Mutational analysis of a minibinder against a cyanovirin-N domain protein

The target was a cyanovirin-N domain-containing protein from the fungal family Hypoxylaceae, and the sequence used may represent one domain of it.

Target sequence: MRLDIFILSPLATVLNASAIPRDISFANDSLVKAEDESYDCQGSIMCATVHVQACDIAVNSKLIRDDEPNYGSIGSGTPHRGACHGIGSDFGCAILIEGHPGCVRSGNDMWWDYQEIRHSGCHHCGHKYWRDGCATTIDYEPECDRIQ

The starting design was a 73-residue minibinder: QLLQFLQGQSPATRRRNKRQFKRRYRELKRRQRRGEDTPGIREHLQAIKDVLQDNFGFDADRNLSSDDDDDDQ

The site on the target centred on a short helix running from Ile45 to Thr49. It also took in strand residues Ile87, Asp90, Phe91 and Tyr140, and loop residues including Cys41 to Ser44 and His123 to Cys125. The binder approached it with an N-terminal loop and two helices.

All structures and effects described here were computed, and none was confirmed by experiment. Each trial was compared with the parent, meaning the best design up to that point, and all mutations were in the binder.

In trial 1, Q20E+H44F was predicted to be damaging. In the parent, Gln20 of the first helix lay against target Ile45, while His44 of the second helix contacted target Phe91 and hydrogen-bonded to Tyr140. The variant could not be placed reliably. Phenylalanine cannot make that hydrogen bond, and glutamate would put a charge beside a hydrophobic residue, so either mutation could have been responsible.

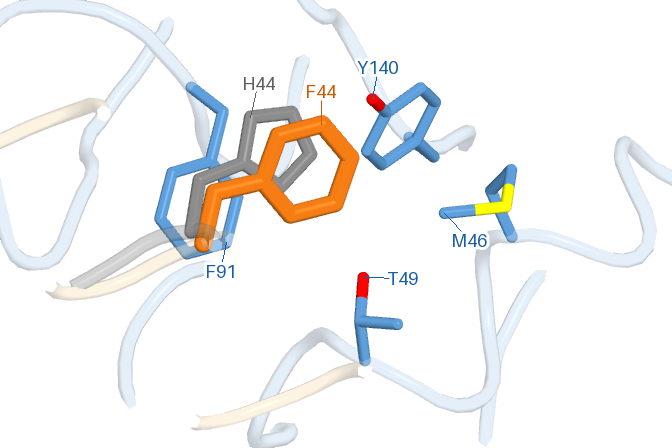
H44F laid onto the parent's pose near target Met46, Thr49, Phe91 and Tyr140, with the old side chain in gray, the new one in orange and target residues in blue. The close-ups each come from a single predicted structure, whose polar contacts are dashed; the discussion ignores those that don't recur across predictions.

L3T+E43I, in trial 2, was expected to hurt. Binder Leu3, in the N-terminal loop, had touched target Ala48, and Glu43, in the second helix, had rested on target Ile87. No dependable binding mode emerged. Both replacements were shorter and branched near the backbone, which may have suited these contacts poorly.

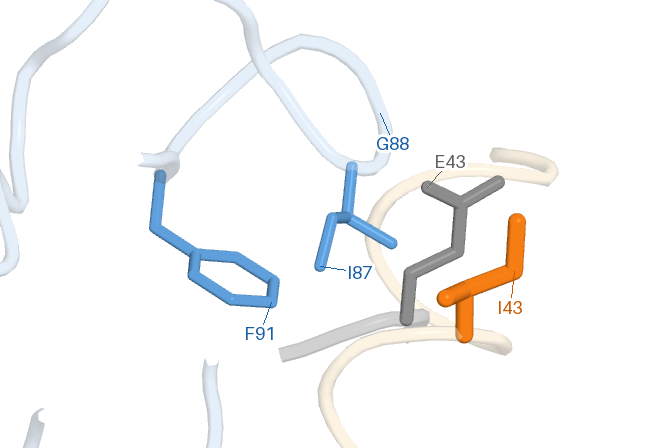
E43I with target Ile87, Gly88 and Phe91.

The loop mutations of trial 3, Q1M+F5W, were predicted to be tolerated, with no real gain. Met1 grazed target His124, where Gln1 had lacked a stable partner. Phe5 had contacted target Ala48 and His124, whereas Trp5 contacted Ile45 and Ala48, so the larger ring exchanged one neighbour for another. The parent was kept.

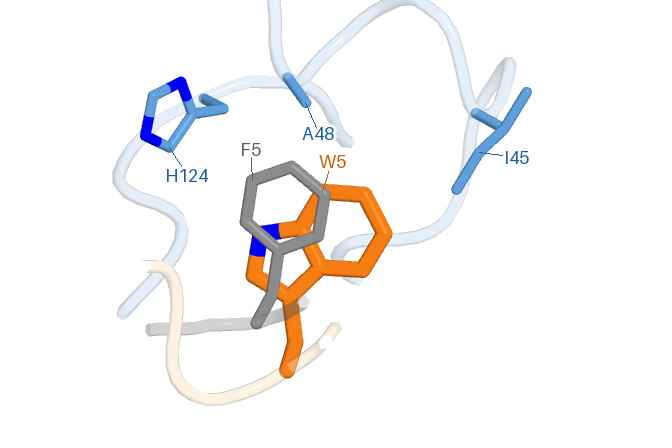
F5W with target Ile45, Ala48 and His124.

Trial 4 tested V51I, which was also predicted to be neutral and was not retained. Val51 in the second helix had met target Ala48 and Thr49, but Ile51 met only Ala48, and the binder shifted. Its Phe5 reached target Ile45, Arg31 formed a salt bridge with target Asp90, and His44 hydrogen-bonded to target Thr49. Meanwhile, binder Leu3 and Phe5 left Ala48, and Phe5 also left His124. These gains and losses apparently cancelled.

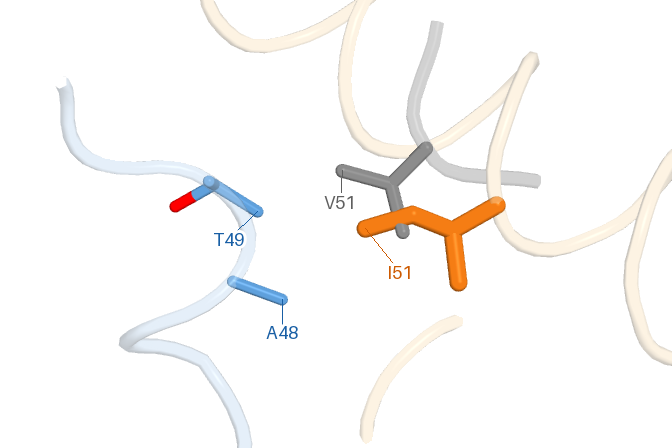
V51I with target Ala48 and Thr49.

At the same position, V51Q was predicted to be damaging in trial 5. The valine's contacts with target Ala48 and Thr49 gave way to an uncertain placement of the whole binder. The methyl groups of those target residues probably favored a compact hydrophobic partner over a flexible, polar amide.

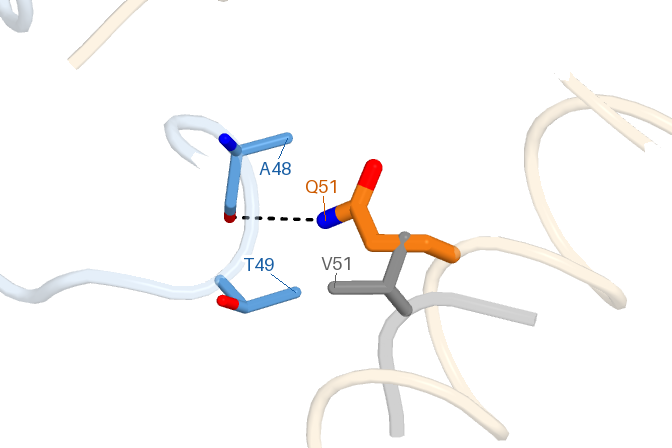
V51Q with target Ala48 and Thr49.

H44E was predicted to be advantageous in trial 6 and became the parent. Like the histidine, Glu44 lay against target Phe91 and Tyr140 and hydrogen-bonded to the tyrosine. The unchanged contacts did not explain the gain, although a carboxylate is a strong acceptor for a tyrosine hydroxyl and may have formed a better bond.

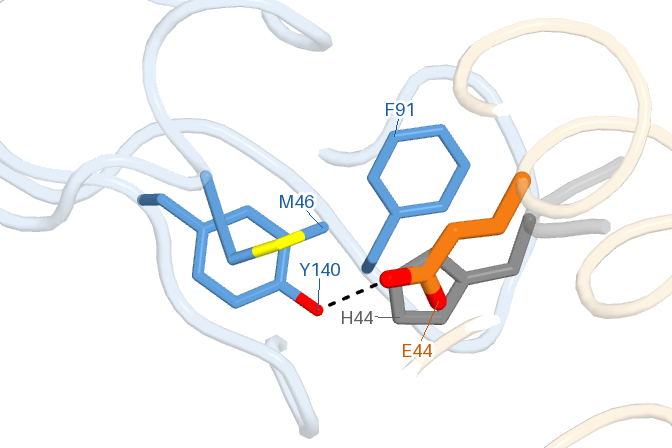
H44E with target Met46, Phe91 and Tyr140.

In trial 7, L6Y+N17Q was expected to hurt severely. Leu6 in the binder's loop and Asn17 in its first helix had both rested on target Ile45, and the variant had no credible docked position. Enlarging both side chains may have crowded the isoleucine, though their separate effects were unknown.

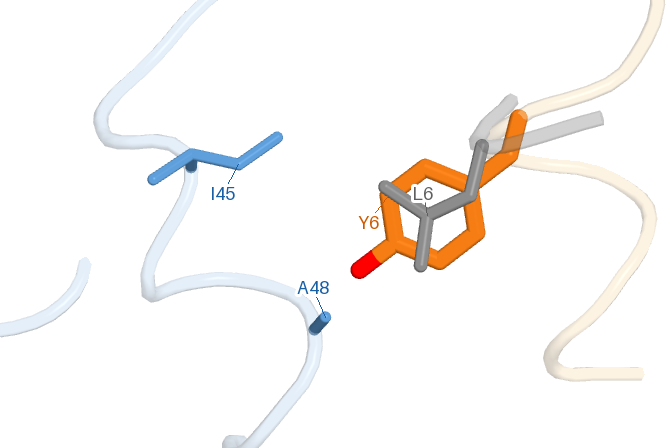
L6Y laid onto the parent's pose near target Ile45 and Ala48.

Q4E+I48N, in trial 8, was expected to help and was carried forward. Loop residue Gln4 had made no consistent contact, while Glu4 lightly touched target His123. In the second helix, Ile48 had packed against target Met46, whereas Asn48 only brushed Met46 and Thr49. Binder Phe5 also gained a contact with target Ile45, and binder Phe21 with Thr49. The acid may have suited the histidine, or the change at 48 may have let the binder settle closer; the trial could not distinguish these explanations.

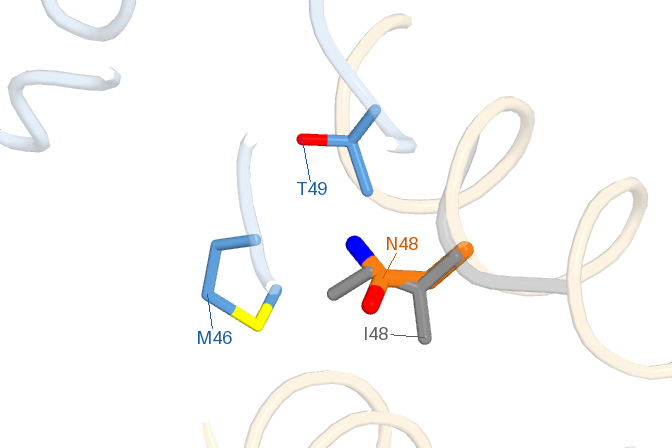
I48N with target Met46 and Thr49.

Trial 9 combined Q9W+E44V and was predicted to be strongly damaging. Gln9 in the loop had no regular target partner, but Glu44 had contacted target Phe91 and hydrogen-bonded to Tyr140. The complex became poorly defined. Valine offers neither the reach nor the polar tip of glutamate, making it the likelier cause, although the bulky tryptophan could have contributed.

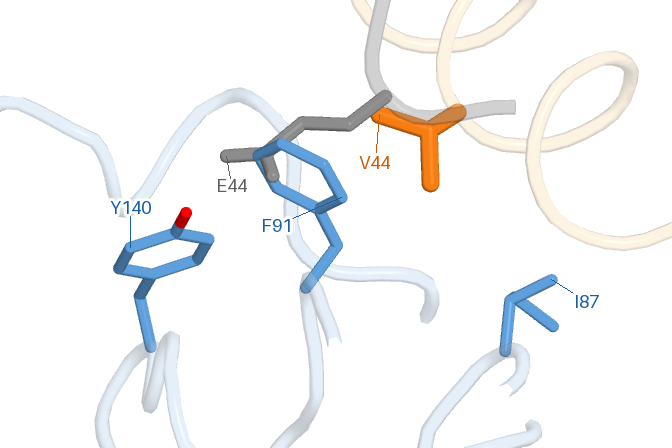
E44V with target Ile87, Phe91 and Tyr140.

For trial 10, L3N+F5W was predicted to be advantageous and gave a new parent. Asn3 kept the leucine's contact with target Ala48 and added a hydrogen bond to its backbone. Phe5 had touched target Ile45, Ala48 and His124. Trp5 retained these, extended to Cys41, Gln42, Gly43, Cys47 and Cys125, and hydrogen-bonded to the backbone of Ser44, an interaction open to an indole NH but not to a phenyl ring. Since F5W had brought no gain alongside Q1M in trial 3, this fit may have depended on Asn3 or on the mutations adopted in between.

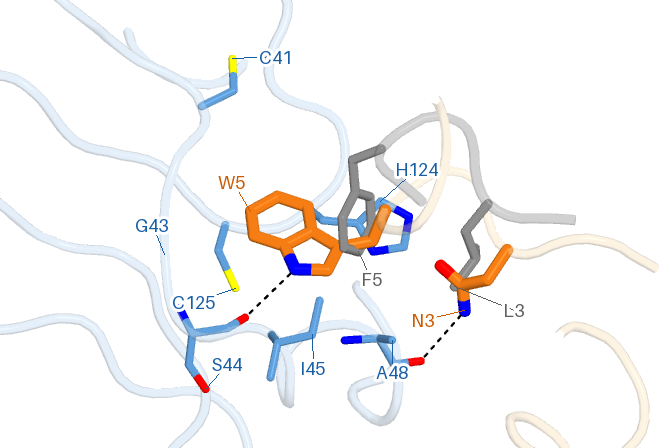
L3N+F5W with target Cys41, Gly43, Ser44, Ile45, Ala48, His124 and Cys125.

N3D+W5F was expected to hurt greatly in trial 11. Asp3 lost the hold that Asn3 had on target Ala48, and Phe5 kept only Cys47 and His124 of the tryptophan's partners. A new salt bridge between binder Arg31 and target Asp90 did not compensate. Both mutations removed a hydrogen-bond donor, which plausibly loosened the loop from the target backbone.

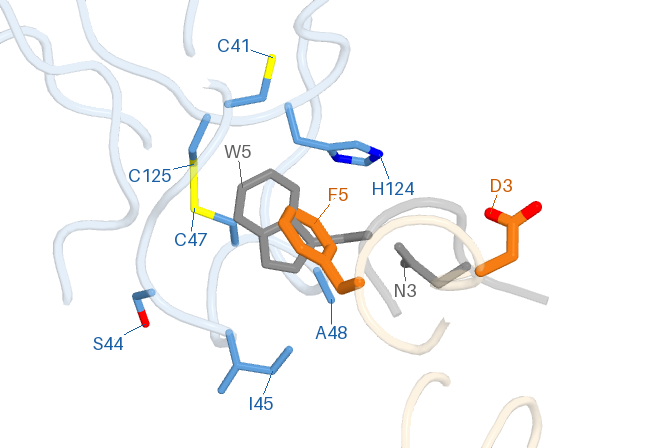
N3D+W5F with target Cys41, Ser44, Ile45, Cys47, Ala48, His124 and Cys125.

In trial 12, Q73D was predicted to be tolerated without benefit, and the parent stood. Neither side chain at the binder's C terminus engaged the target steadily, consistent with the lack of effect.

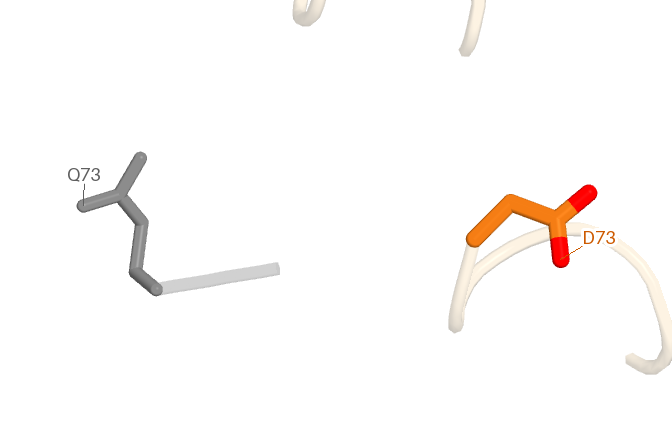
Q73D with the old binder laid onto the new pose and no target residue near enough to be drawn.

Trial 13, E43D+E44L, was predicted to be highly damaging. Binder Glu43 had lain along target Ile87 and Phe91, with Glu44 beside it bonded to Tyr140, and the variant lacked a trustworthy pose. Aspartate shortened the first side chain and leucine removed the polar group of the second. Every nonpolar replacement at 44 had thus accompanied an uncertain complex, although always together with another mutation.

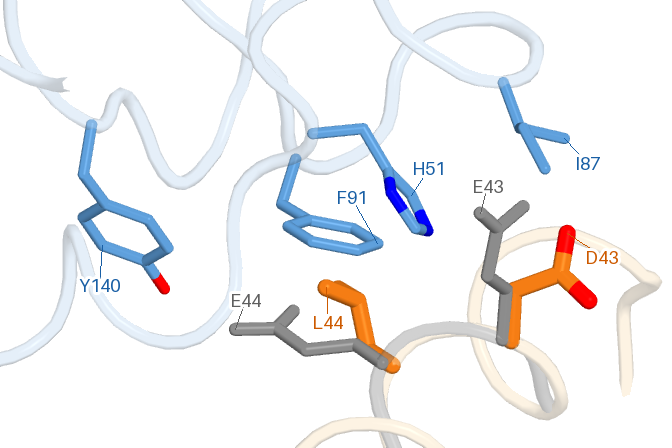
E43D+E44L laid onto the parent's pose near target His51, Ile87, Phe91 and Tyr140.

E4Q+E43Q, in trial 14, was expected to hurt considerably. In the parent, Glu4 by now packed against target His123 and hydrogen-bonded to it, but Gln4 made no lasting contact. Gln43 kept target Ile87 and lost Phe91. Because glutamine is nearly the same size as glutamate, the result suggested that the carboxylate mattered at one or both positions.

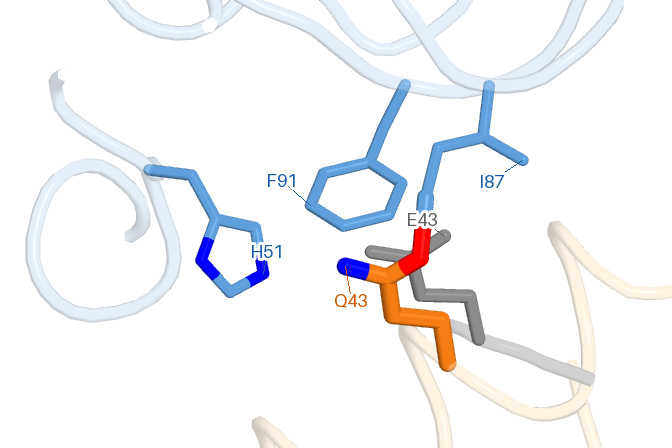
E43Q with target His51, Ile87 and Phe91.

In trial 15, E4Q+W5F was predicted to be damaging. Gln4 hydrogen-bonded to the target backbone at Gly121 and His123, replacing the glutamate's interactions with His123. Phe5 stayed against target Cys41, Gln42, Gly43, Cys47, His124 and Cys125, but lost Ile45, Ala48 and the bond to Ser44. Binder Val51 gained a contact with target Thr49. The penalty was smaller than in trial 11, possibly because Asn3 remained to steady the loop.

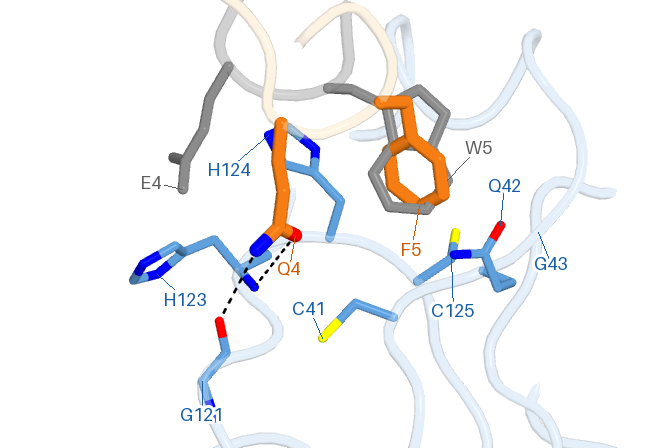
E4Q+W5F with target Cys41, Gln42, Gly43, Gly121, His123, His124 and Cys125.

The single mutation N48E was predicted to be severely damaging in trial 16. Asn48 had made only glancing contact with target Met46 and Thr49, yet the variant could not be docked with confidence. As both isoleucine and asparagine had been accommodated, the likely problem was a longer, charged side chain in a sheltered position.

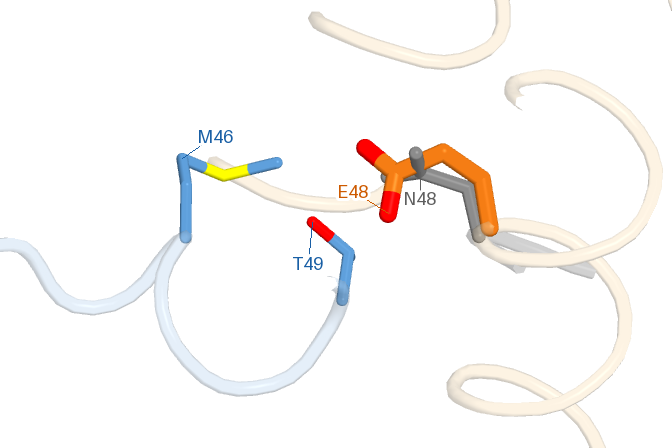
N48E laid onto the parent's pose near target Met46 and Thr49.

R14A+V51I, in trial 17, was expected to help and was adopted. Position 14 in the first helix had no steady target partner as either arginine or alanine. Ile51 contacted target Ala48 and Thr49, where the parent's Val51 had reached only Ala48, while binder Phe21 lost Thr49. The extra methyl group may have filled this space better. However, V51I alone had been neutral in an earlier parent, and an indirect effect of helix-favoring Ala14 remained possible.

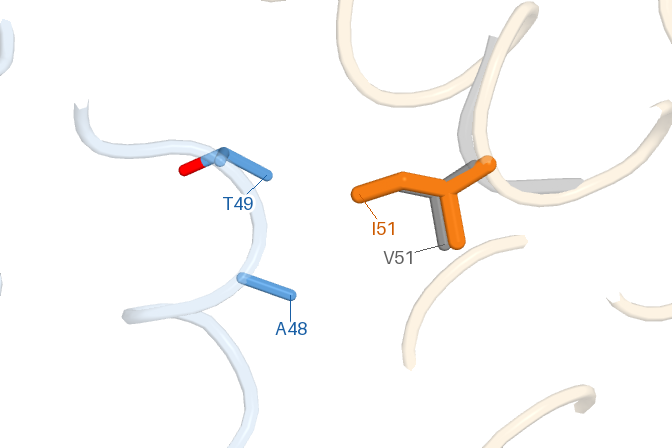
V51I with target Ala48 and Thr49.

This variant was the best design overall, carrying L3N+Q4E+F5W+R14A+H44E+I48N+V51I. It had a confidently modelled interface and was predicted to be a large improvement on the start.

Final sequence: QLNEWLQGQSPATARRNKRQFKRRYRELKRRQRRGEDTPGIREELQANKDILQDNFGFDADRNLSSDDDDDDQ

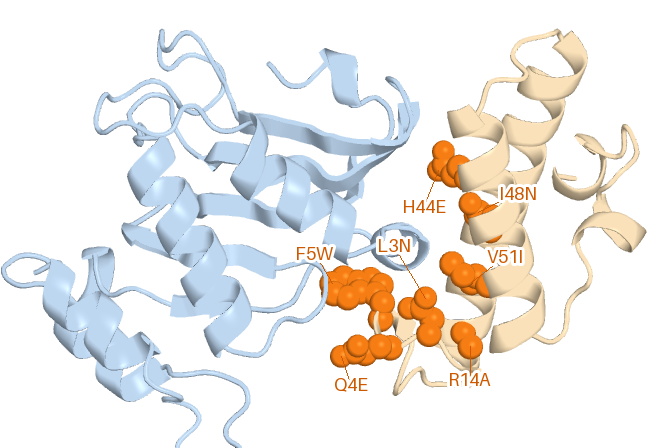
The final complex, with the target in pale blue, the binder in pale orange and side chains that differ from the start as orange spheres.

Taken together, the predictions favored a binder that enclosed the target's short helix and made hydrogen bonds around it. In the binder's loop, they favored a tryptophan at 5, spread between the target's Cys41 and His124 loops and bonded to the Ser44 backbone. They also favored an asparagine at 3, bonded to the Ala48 backbone, and a glutamate at 4 facing His123, although none of these was tested alone. Binder Leu6, Asn17, Gln20 and Phe21 covered target Ile45. Binder Arg24 contacted target Met46 and Tyr140, and Thr38 and the Gly40 backbone bonded to target Asp90, but these positions were never varied.

In the second helix, the predictions favored glutamate at 43 against target Ile87 and Phe91, glutamate at 44 to bond with Tyr140, an uncharged residue at 48, and valine or isoleucine at 51 against Ala48 and Thr49. They argued most directly against glutamate at 48 and glutamine at 51. Paired mutations further suggested avoiding nonpolar residues at 44, loss of the glutamate at 43 or 4, a return to phenylalanine at 5, and larger side chains at 6 and 17 beside target Ile45.